# Reading a nanobody interface on a sigma-70 factor

Target, the DNA-directed RNA polymerase sigma-70 factor from Paenibacillus: MDEKEWTVHARHGDELAFNQLVSLHKRKLYSIAYSYLRNEADALEALQDSVCKAWLKKATLKDRDAFLPWITRILINGCIDELKRKQRVLPQSHAAYEGTHEMMSIYRMDLEIALARLKPKYRHVLTLKYYHDMTLPDIAKILDRPEGTIKTWLHQALKQVRKQINKGGEQYYGASGKLPASRN

Starting nanobody: EVQLVESGGGLVQPGGSLRLSCAASGFTSDILVLSWVRQAPGKGLEWVATIITFIDMTDYVDSVKGRFTISRDNAKKSLYLQMNSLRAEDTAVYYCAAAKGRRGRRNLSRDYRGQGTLVTVSS

Predicted structure:
Amino acid sequence: MDEKEWTVHARHGDELAFNQLVSLHKRKLYSIAYSYLRNEADALEALQDSVCKAWLKKATLKDRDAFLPWITRILINGCIDELKRKQRVLPQSHAAYEGTHEMMSIYRMDLEIALARLKPKYRHVLTLKYYHDMTLPDIAKILDRPEGTIKTWLHQALKQVRKQINKGGEQYYGASGKLPASRN
Amino acid sequence: EVQLVESGGGLVQPGGSLRLSCAASGFTSDILVLSWVRQAPGKGLEWVATIITFIDMTDYVDSVKGRFTISRDNAKKSLYLQMNSLRAEDTAVYYCAAAKGRRGRRNLSRDYRGQGTLVTVSS
Repeated sequence: MDEKEWTVHARHGDELAFNQLVSLHKRKLYSIAYSYLRNEADALEALQDSVCKAWLKKATLKDRDAFLPWITRILINGCIDELKRKQRVLPQSHAAYEGTHEMMSIYRMDLEIALARLKPKYRHVLTLKYYHDMTLPDIAKILDRPEGTIKTWLHQALKQVRKQINKGGEQYYGASGKLPASRN
Repeated sequence: EVQLVESGGGLVQPGGSLRLSCAASGFTSDILVLSWVRQAPGKGLEWVATIITFIDMTDYVDSVKGRFTISRDNAKKSLYLQMNSLRAEDTAVYYCAAAKGRRGRRNLSRDYRGQGTLVTVSS
């Protein structure tokens, strides 16, 4: 049975089909939650909450090809809500980036800092595209925007990240850092 | 009407084991979350473990990981908590609880909760 057929059955309340769909994508969904929340317990809780919400809303799944984008949207909304809640309760501070992973950690931290400075819409597009290998049509479904808008946001996001990296890192190690190709 | 009845509590020595049971009746398909919570003497409620009814996803408070196992039997409409390597700190009234959606580890509100069963871990 392919994923499209599982999705039809799951939409109608088939627990086994829903379980198969979640199991198929659970690792990626957890990785997405962790990329937002940066805490294992919080990421697991967000995933569990999102699975429960998705189960309650299963009848709203309208496109058989759309399980992963659909549940990912539920998950991202849950993660964003949790981040907003934490900001109200705990003061935000710059993370200490003393890496346990030497020079490679330093380069990775520069990119993560550049991403953190983006508007949320740009950060979501880059994270989904490059950290999680999602297609532009899937990202469009996740973010509820036309695919053309996603292409524009991706272009603007890459432009801003290049600008941030060039300001911060160019004179230390030379101009050897490359971003993913913008022609994708 | 949803009703939850706990059993299996008792007196046990440190290092011993108990299995708690929760008989559920009146469950509707929108009850998604089953949990055990406990209240030690003179203390507030503490979340212990959760299981999601339609998928095998469980979670535990750190103090019981590796010692306690939550499980359910759909045919018997029952929830279980297997408690091994019991410690004096596990002494509490244990409640099973049910909810329509996930409640966070910090949120002890439940749609339904039983009357509890006492577990005493003492020499």

The site is a helical surface of the target. Its hydrophobic centre, made of Phe18, Val22, Leu47, Val51, Cys52 and Trp55, lies beside polar residues such as Asn19 and Gln48 and an acidic stretch from Glu40 to Asp49. The starting nanobody engages it mainly through CDR2, while Leu32 of CDR1 rests against target Cys52, Trp55 and Leu56.

Residues are numbered sequentially along each chain, not by an antibody scheme. Every gain, loss and neutral result here, like every structure, is computed rather than measured.

## 1. K100F

Binder Lys100, in CDR3, makes no lasting contact with the target. Replacing it with phenylalanine is predicted to be severely damaging. The variant has no reliable binding pose. Lost contacts cannot explain this, though an aromatic ring in place of a charge may change how the loop folds.

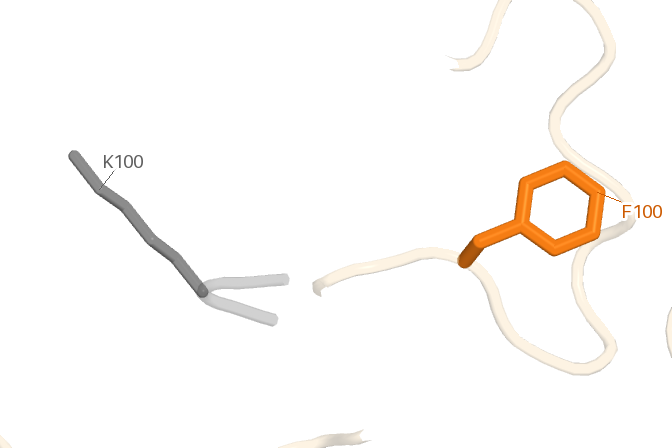
K100F laid onto the earlier design's pose, with the old side chain gray and the new one orange; target residues, blue in these close-ups, are too distant to appear. Each close-up shows one of several predicted models, with close polar atoms joined by dashes; the discussion ignores those that don't recur across predictions.

## 2. M57Q

In CDR2, binder Met57 lies against target Leu47, Gln48 and Val51. The glutamine variant is expected to be a much weaker binder, and it cannot be placed on the target with confidence. Glutamine has a similar reach, but its amide is probably costly to bury against leucine and valine.

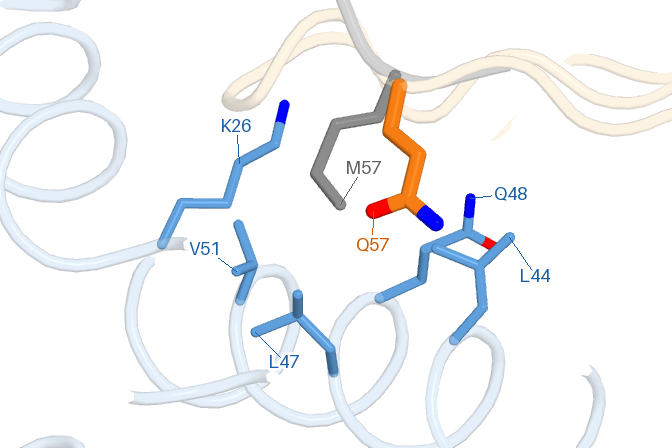
M57Q on the earlier design's pose, with target Lys26, Leu44, Leu47, Gln48 and Val51.

## 3. S29L

This mutation puts leucine at binder Ser29, a CDR1 residue with no consistent target partner. By the score, the variant is far inferior to the starting design. Its pose is uncertain, and the contacts offer no explanation. The small polar serine may help shape the loop that carries Leu32.

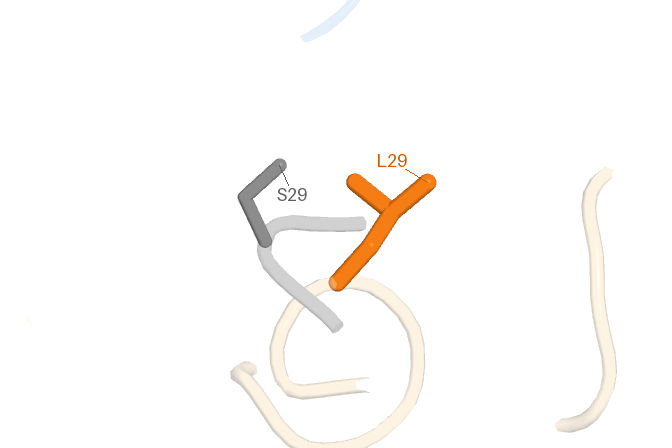
S29L on the earlier design's pose, with no target residue near enough to draw.

## 4. M57F

Phenylalanine now replaces binder Met57, over target Leu47, Gln48 and Val51. The mutation is predicted to be highly damaging, and no dependable pose emerges. Taken with M57Q, this suggests that neither length nor hydrophobicity is enough alone. Methionine is both nonpolar and flexible, so it may follow the helix surface as a rigid ring cannot.

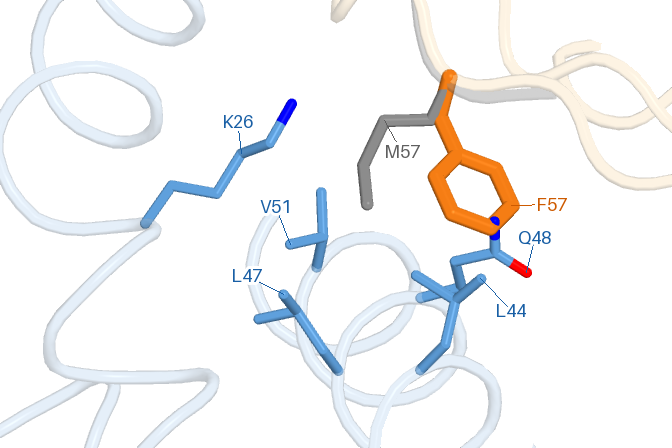
M57F on the earlier design's pose, among target Lys26, Leu44, Leu47, Gln48 and Val51.

## 5. F54L

Binder Phe54 of CDR2 sits at the heart of the site, touching target Glu15, Phe18, Val51, Cys52 and Trp55. With leucine there, the nanobody is expected to be a weaker binder. Its placement becomes uncertain. Leucine remains hydrophobic, but probably lacks the volume and flat face needed beside the target's aromatic rings.

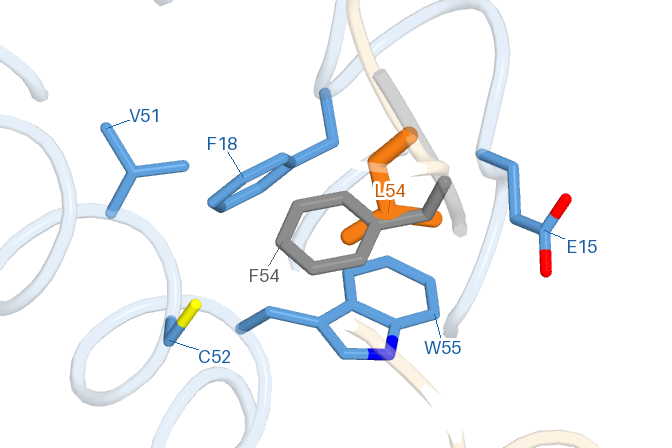
F54L with target Glu15, Phe18, Val51, Cys52 and Trp55.

## 6. I52W

Binder Ile52, also in CDR2, contacts target Cys52. The tryptophan variant is greatly inferior by the score and has no well-defined pose. The indole is probably too large for this space and may hold the rest of the loop off the helix.

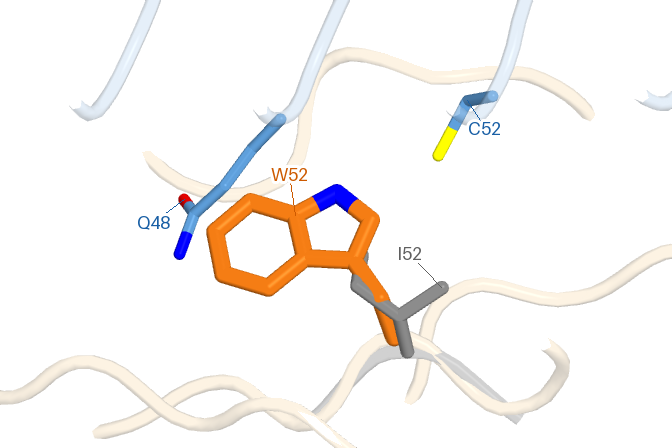
I52W on the earlier design's pose, beside target Gln48 and Cys52.

## 7. I55F

Further along CDR2, binder Ile55 leans on target Asn19 and Val22. A much weaker binder is expected when it becomes phenylalanine. The modelled complex is too uncertain to show new contacts. Since both residues are nonpolar, the likely problem is the ring's size or shape.

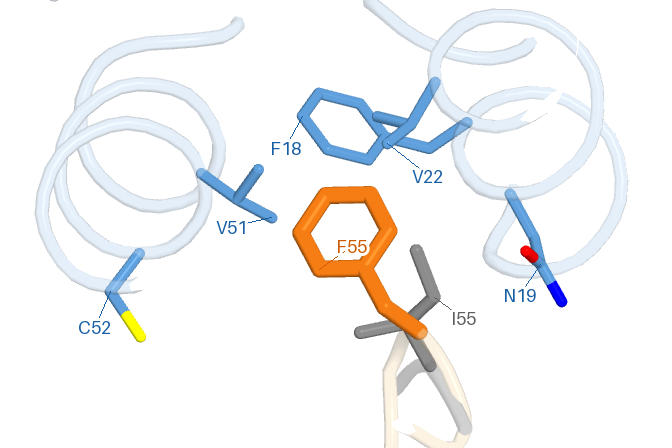
I55F on the earlier design's pose, with target Phe18, Asn19, Val22, Val51 and Cys52.

## 8. V33P

Binder Val33 in CDR1 only grazes target Cys52. Proline here is predicted to be damaging, and leaves the pose unresolved. So light a contact hardly explains the loss. More plausibly, proline removes a backbone hydrogen-bond donor and distorts the chain next to Leu32.

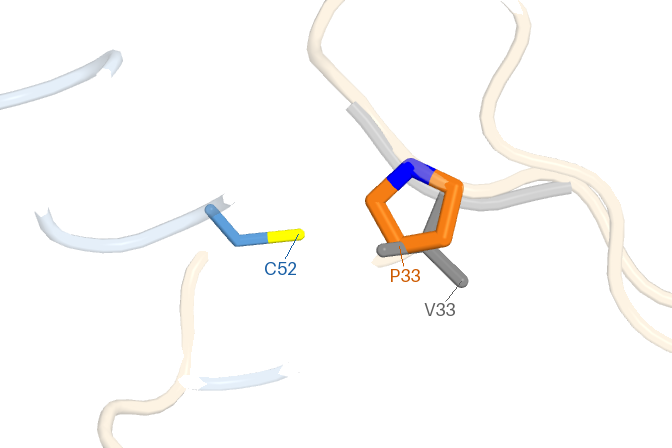
V33P on the earlier design's pose, near target Cys52.

## 9. S29Y

Tyrosine takes the place of binder Ser29, which has no regular contact with the target. The result is inferior by the score, with no trustworthy pose. Both replacements here are larger than serine, so CDR1 may prefer a small residue, although size cannot explain why leucine fares worse. The starting sequence remains the best design so far.

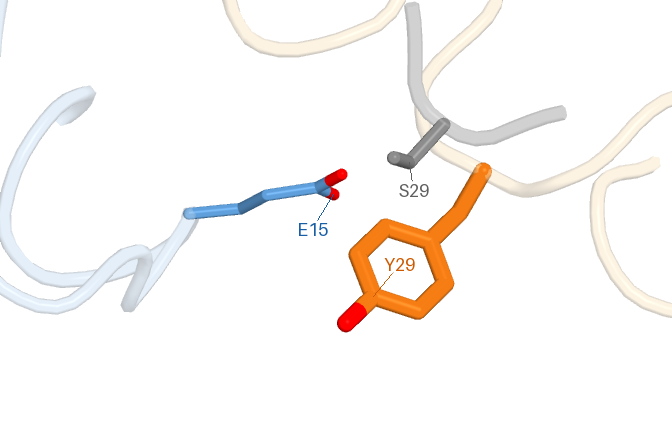
S29Y on the earlier design's pose, with target Glu15.

## 10. I52L

Binder Ile52, against target Cys52, is exchanged for its isomer leucine. This is predicted to be advantageous, and the variant becomes the best design so far. Leu52 keeps the Cys52 contact, while in CDR3 binder Arg106 comes to rest against target Glu45. Moving the branch one carbon outward may ease the fit without adding bulk as tryptophan does.

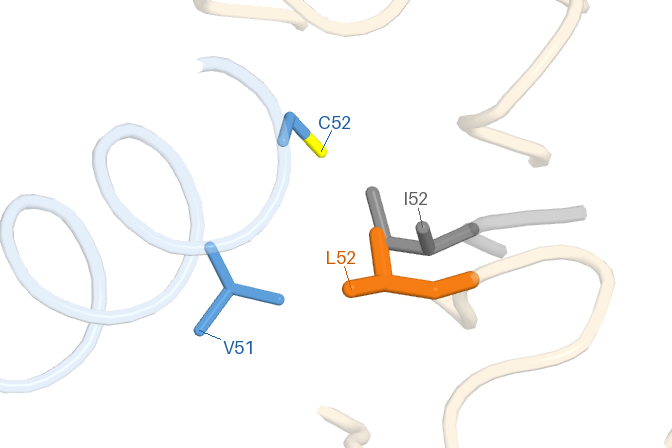
I52L beside target Val51 and Cys52.

## 11. R102A

In the I52L design, binder Arg102 of CDR3 has no persistent target contact. Trimming it to alanine is expected to give a stronger binder, and the mutation is carried forward. Ala102 nestles against target Gln48 and Asp49, and its backbone hydrogen-bonds to Asp49, although binder Arg106 loses its contact with target Glu45. Arginine might seem suited to an acidic surface, but the small side chain probably lets the main chain come close enough to bond.

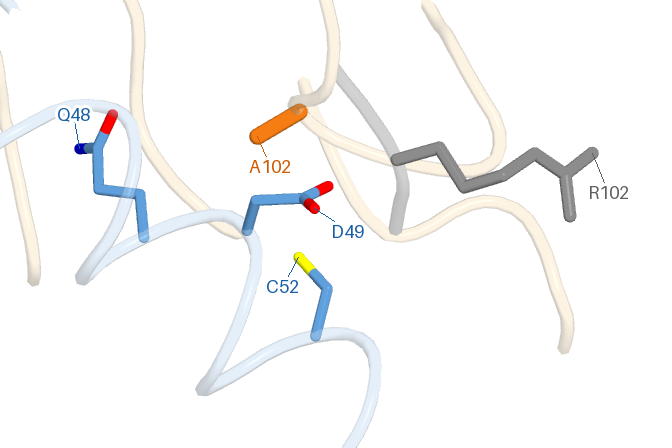
R102A with target Gln48, Asp49 and Cys52.

## 12. I55Q

With I52L and R102A in place, glutamine replaces binder Ile55, the partner of target Asn19 and Val22. The variant is far inferior by the score to the best design so far. Gln55 still touches Asn19 but loses Val22. Together with I55F, this suggests that the position needs a compact aliphatic side chain to cover the valine.

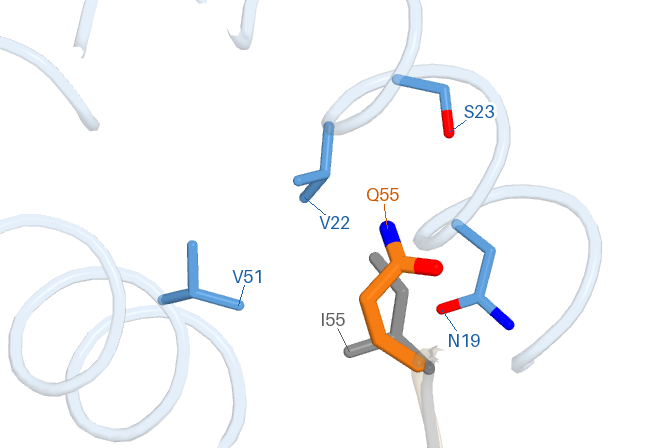
I55Q with target Asn19, Val22, Ser23 and Val51.

## 13. T58N

Binder Thr58 of CDR2 just brushes target Leu44 and Gln48. Asparagine is predicted to be tolerated, with no clear gain, so threonine stays. Asn58 makes the same glancing contacts, which suggests that the interface asks little of this side chain.

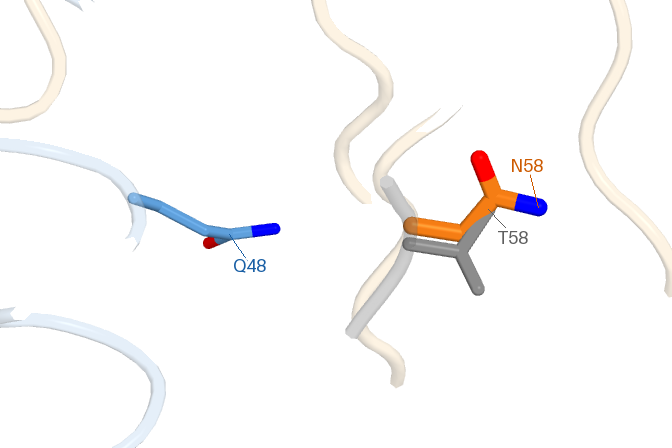
T58N near target Gln48.

## 14. D59N

Binder Asp59, at the end of CDR2, lies against target Leu44. Its neutral counterpart asparagine is about level by the score and is not carried forward. Asn59 retains Leu44 and hydrogen-bonds to the backbone of target Ala41, while binder framework residue Lys65 forms a salt bridge with target Glu40. These polar interactions may only repay the cost of displacing water.

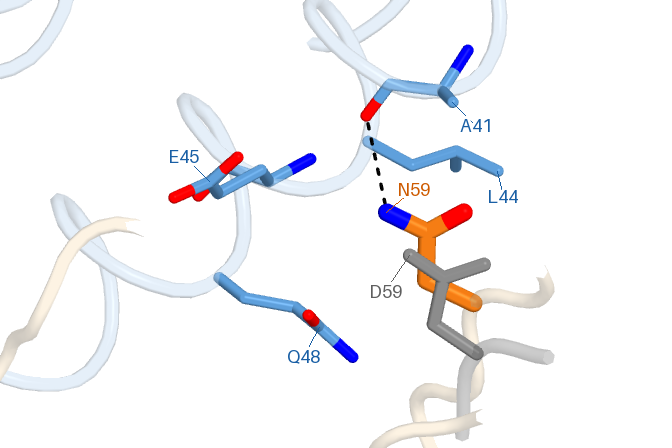
D59N with target Ala41, Leu44, Glu45 and Gln48.

## 15. D56P

Binder Asp56 sits between Ile55 and Met57 in CDR2, without a stable target contact of its own. Proline is predicted to be advantageous, and joins I52L and R102A. Pro56 meets target Asn19, and binder Arg106 gains a salt bridge with target Asp42. Proline may hold the turn in a suitable shape, and removing a negative charge may also help near an acidic site. This variant cannot separate the two effects.

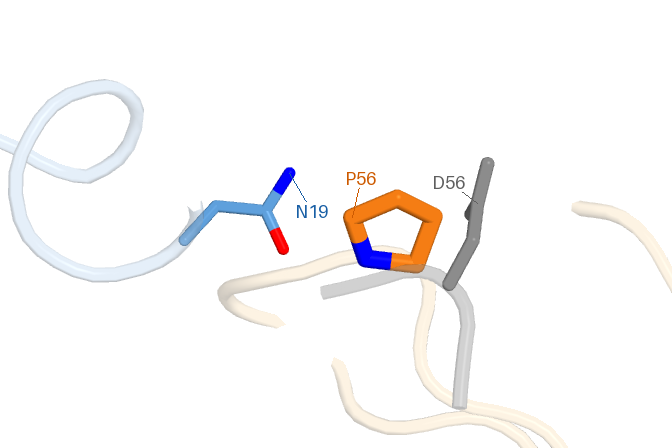
D56P beside target Asn19.

## The resulting design

The best design overall carries I52L, D56P and R102A, and is far superior to the start by the score.

Its sequence: EVQLVESGGGLVQPGGSLRLSCAASGFTSDILVLSWVRQAPGKGLEWVATILTFIPMTDYVDSVKGRFTISRDNAKKSLYLQMNSLRAEDTAVYYCAAAKGARGRRNLSRDYRGQGTLVTVSS

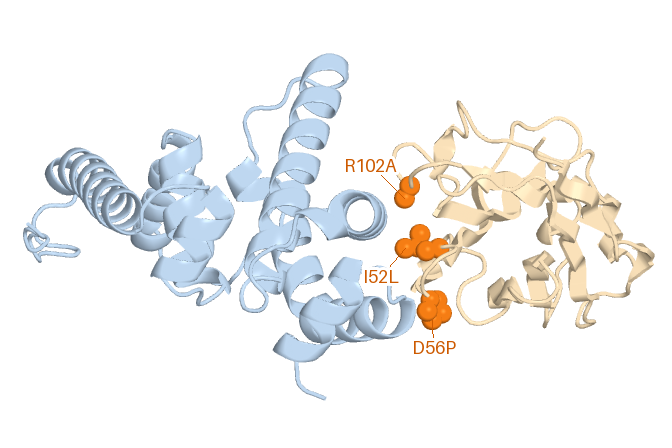
The whole final complex, with the target pale blue, the binder pale orange and the side chains from I52L, D56P and R102A as orange spheres.

The interface is confidently predicted. Binder Leu52 now touches target Gln48, Val51 and Cys52, and Gln48 also receives binder Thr50 and hydrogen bonds from Arg105 and the Met57 backbone. CDR3 follows the acidic stretch, with the backbones of Ala102 and Arg103 bonding to target Asp49, and that of Gly104 to target Glu45.

## What this target wants

At the hydrophobic centre, the predictions favor closely fitted binder side chains: an aromatic ring at 54, leucine at 52, a compact aliphatic residue at 55 and flexible methionine at 57, with proline at 56. Leu32 extends this patch, though it is never varied.

Along the acidic edge, they favor a small residue at binder position 102. The modelled salt bridges pair binder Arg103 with target Glu82, Arg105 with Glu45, Arg106 with Asp42 and Glu45, and Lys65 with Glu40. None of these basic residues is tested by mutation, and Arg103 also lies near the like charges of target Lys53 and Arg85.

The predictions argue against large rings at binder positions 52, 55 and 57, polar amides at 55 and 57, and shrinking Phe54 to leucine. They also favor leaving Ser29, Val33 and Lys100 alone, even though these make little or no contact with the target.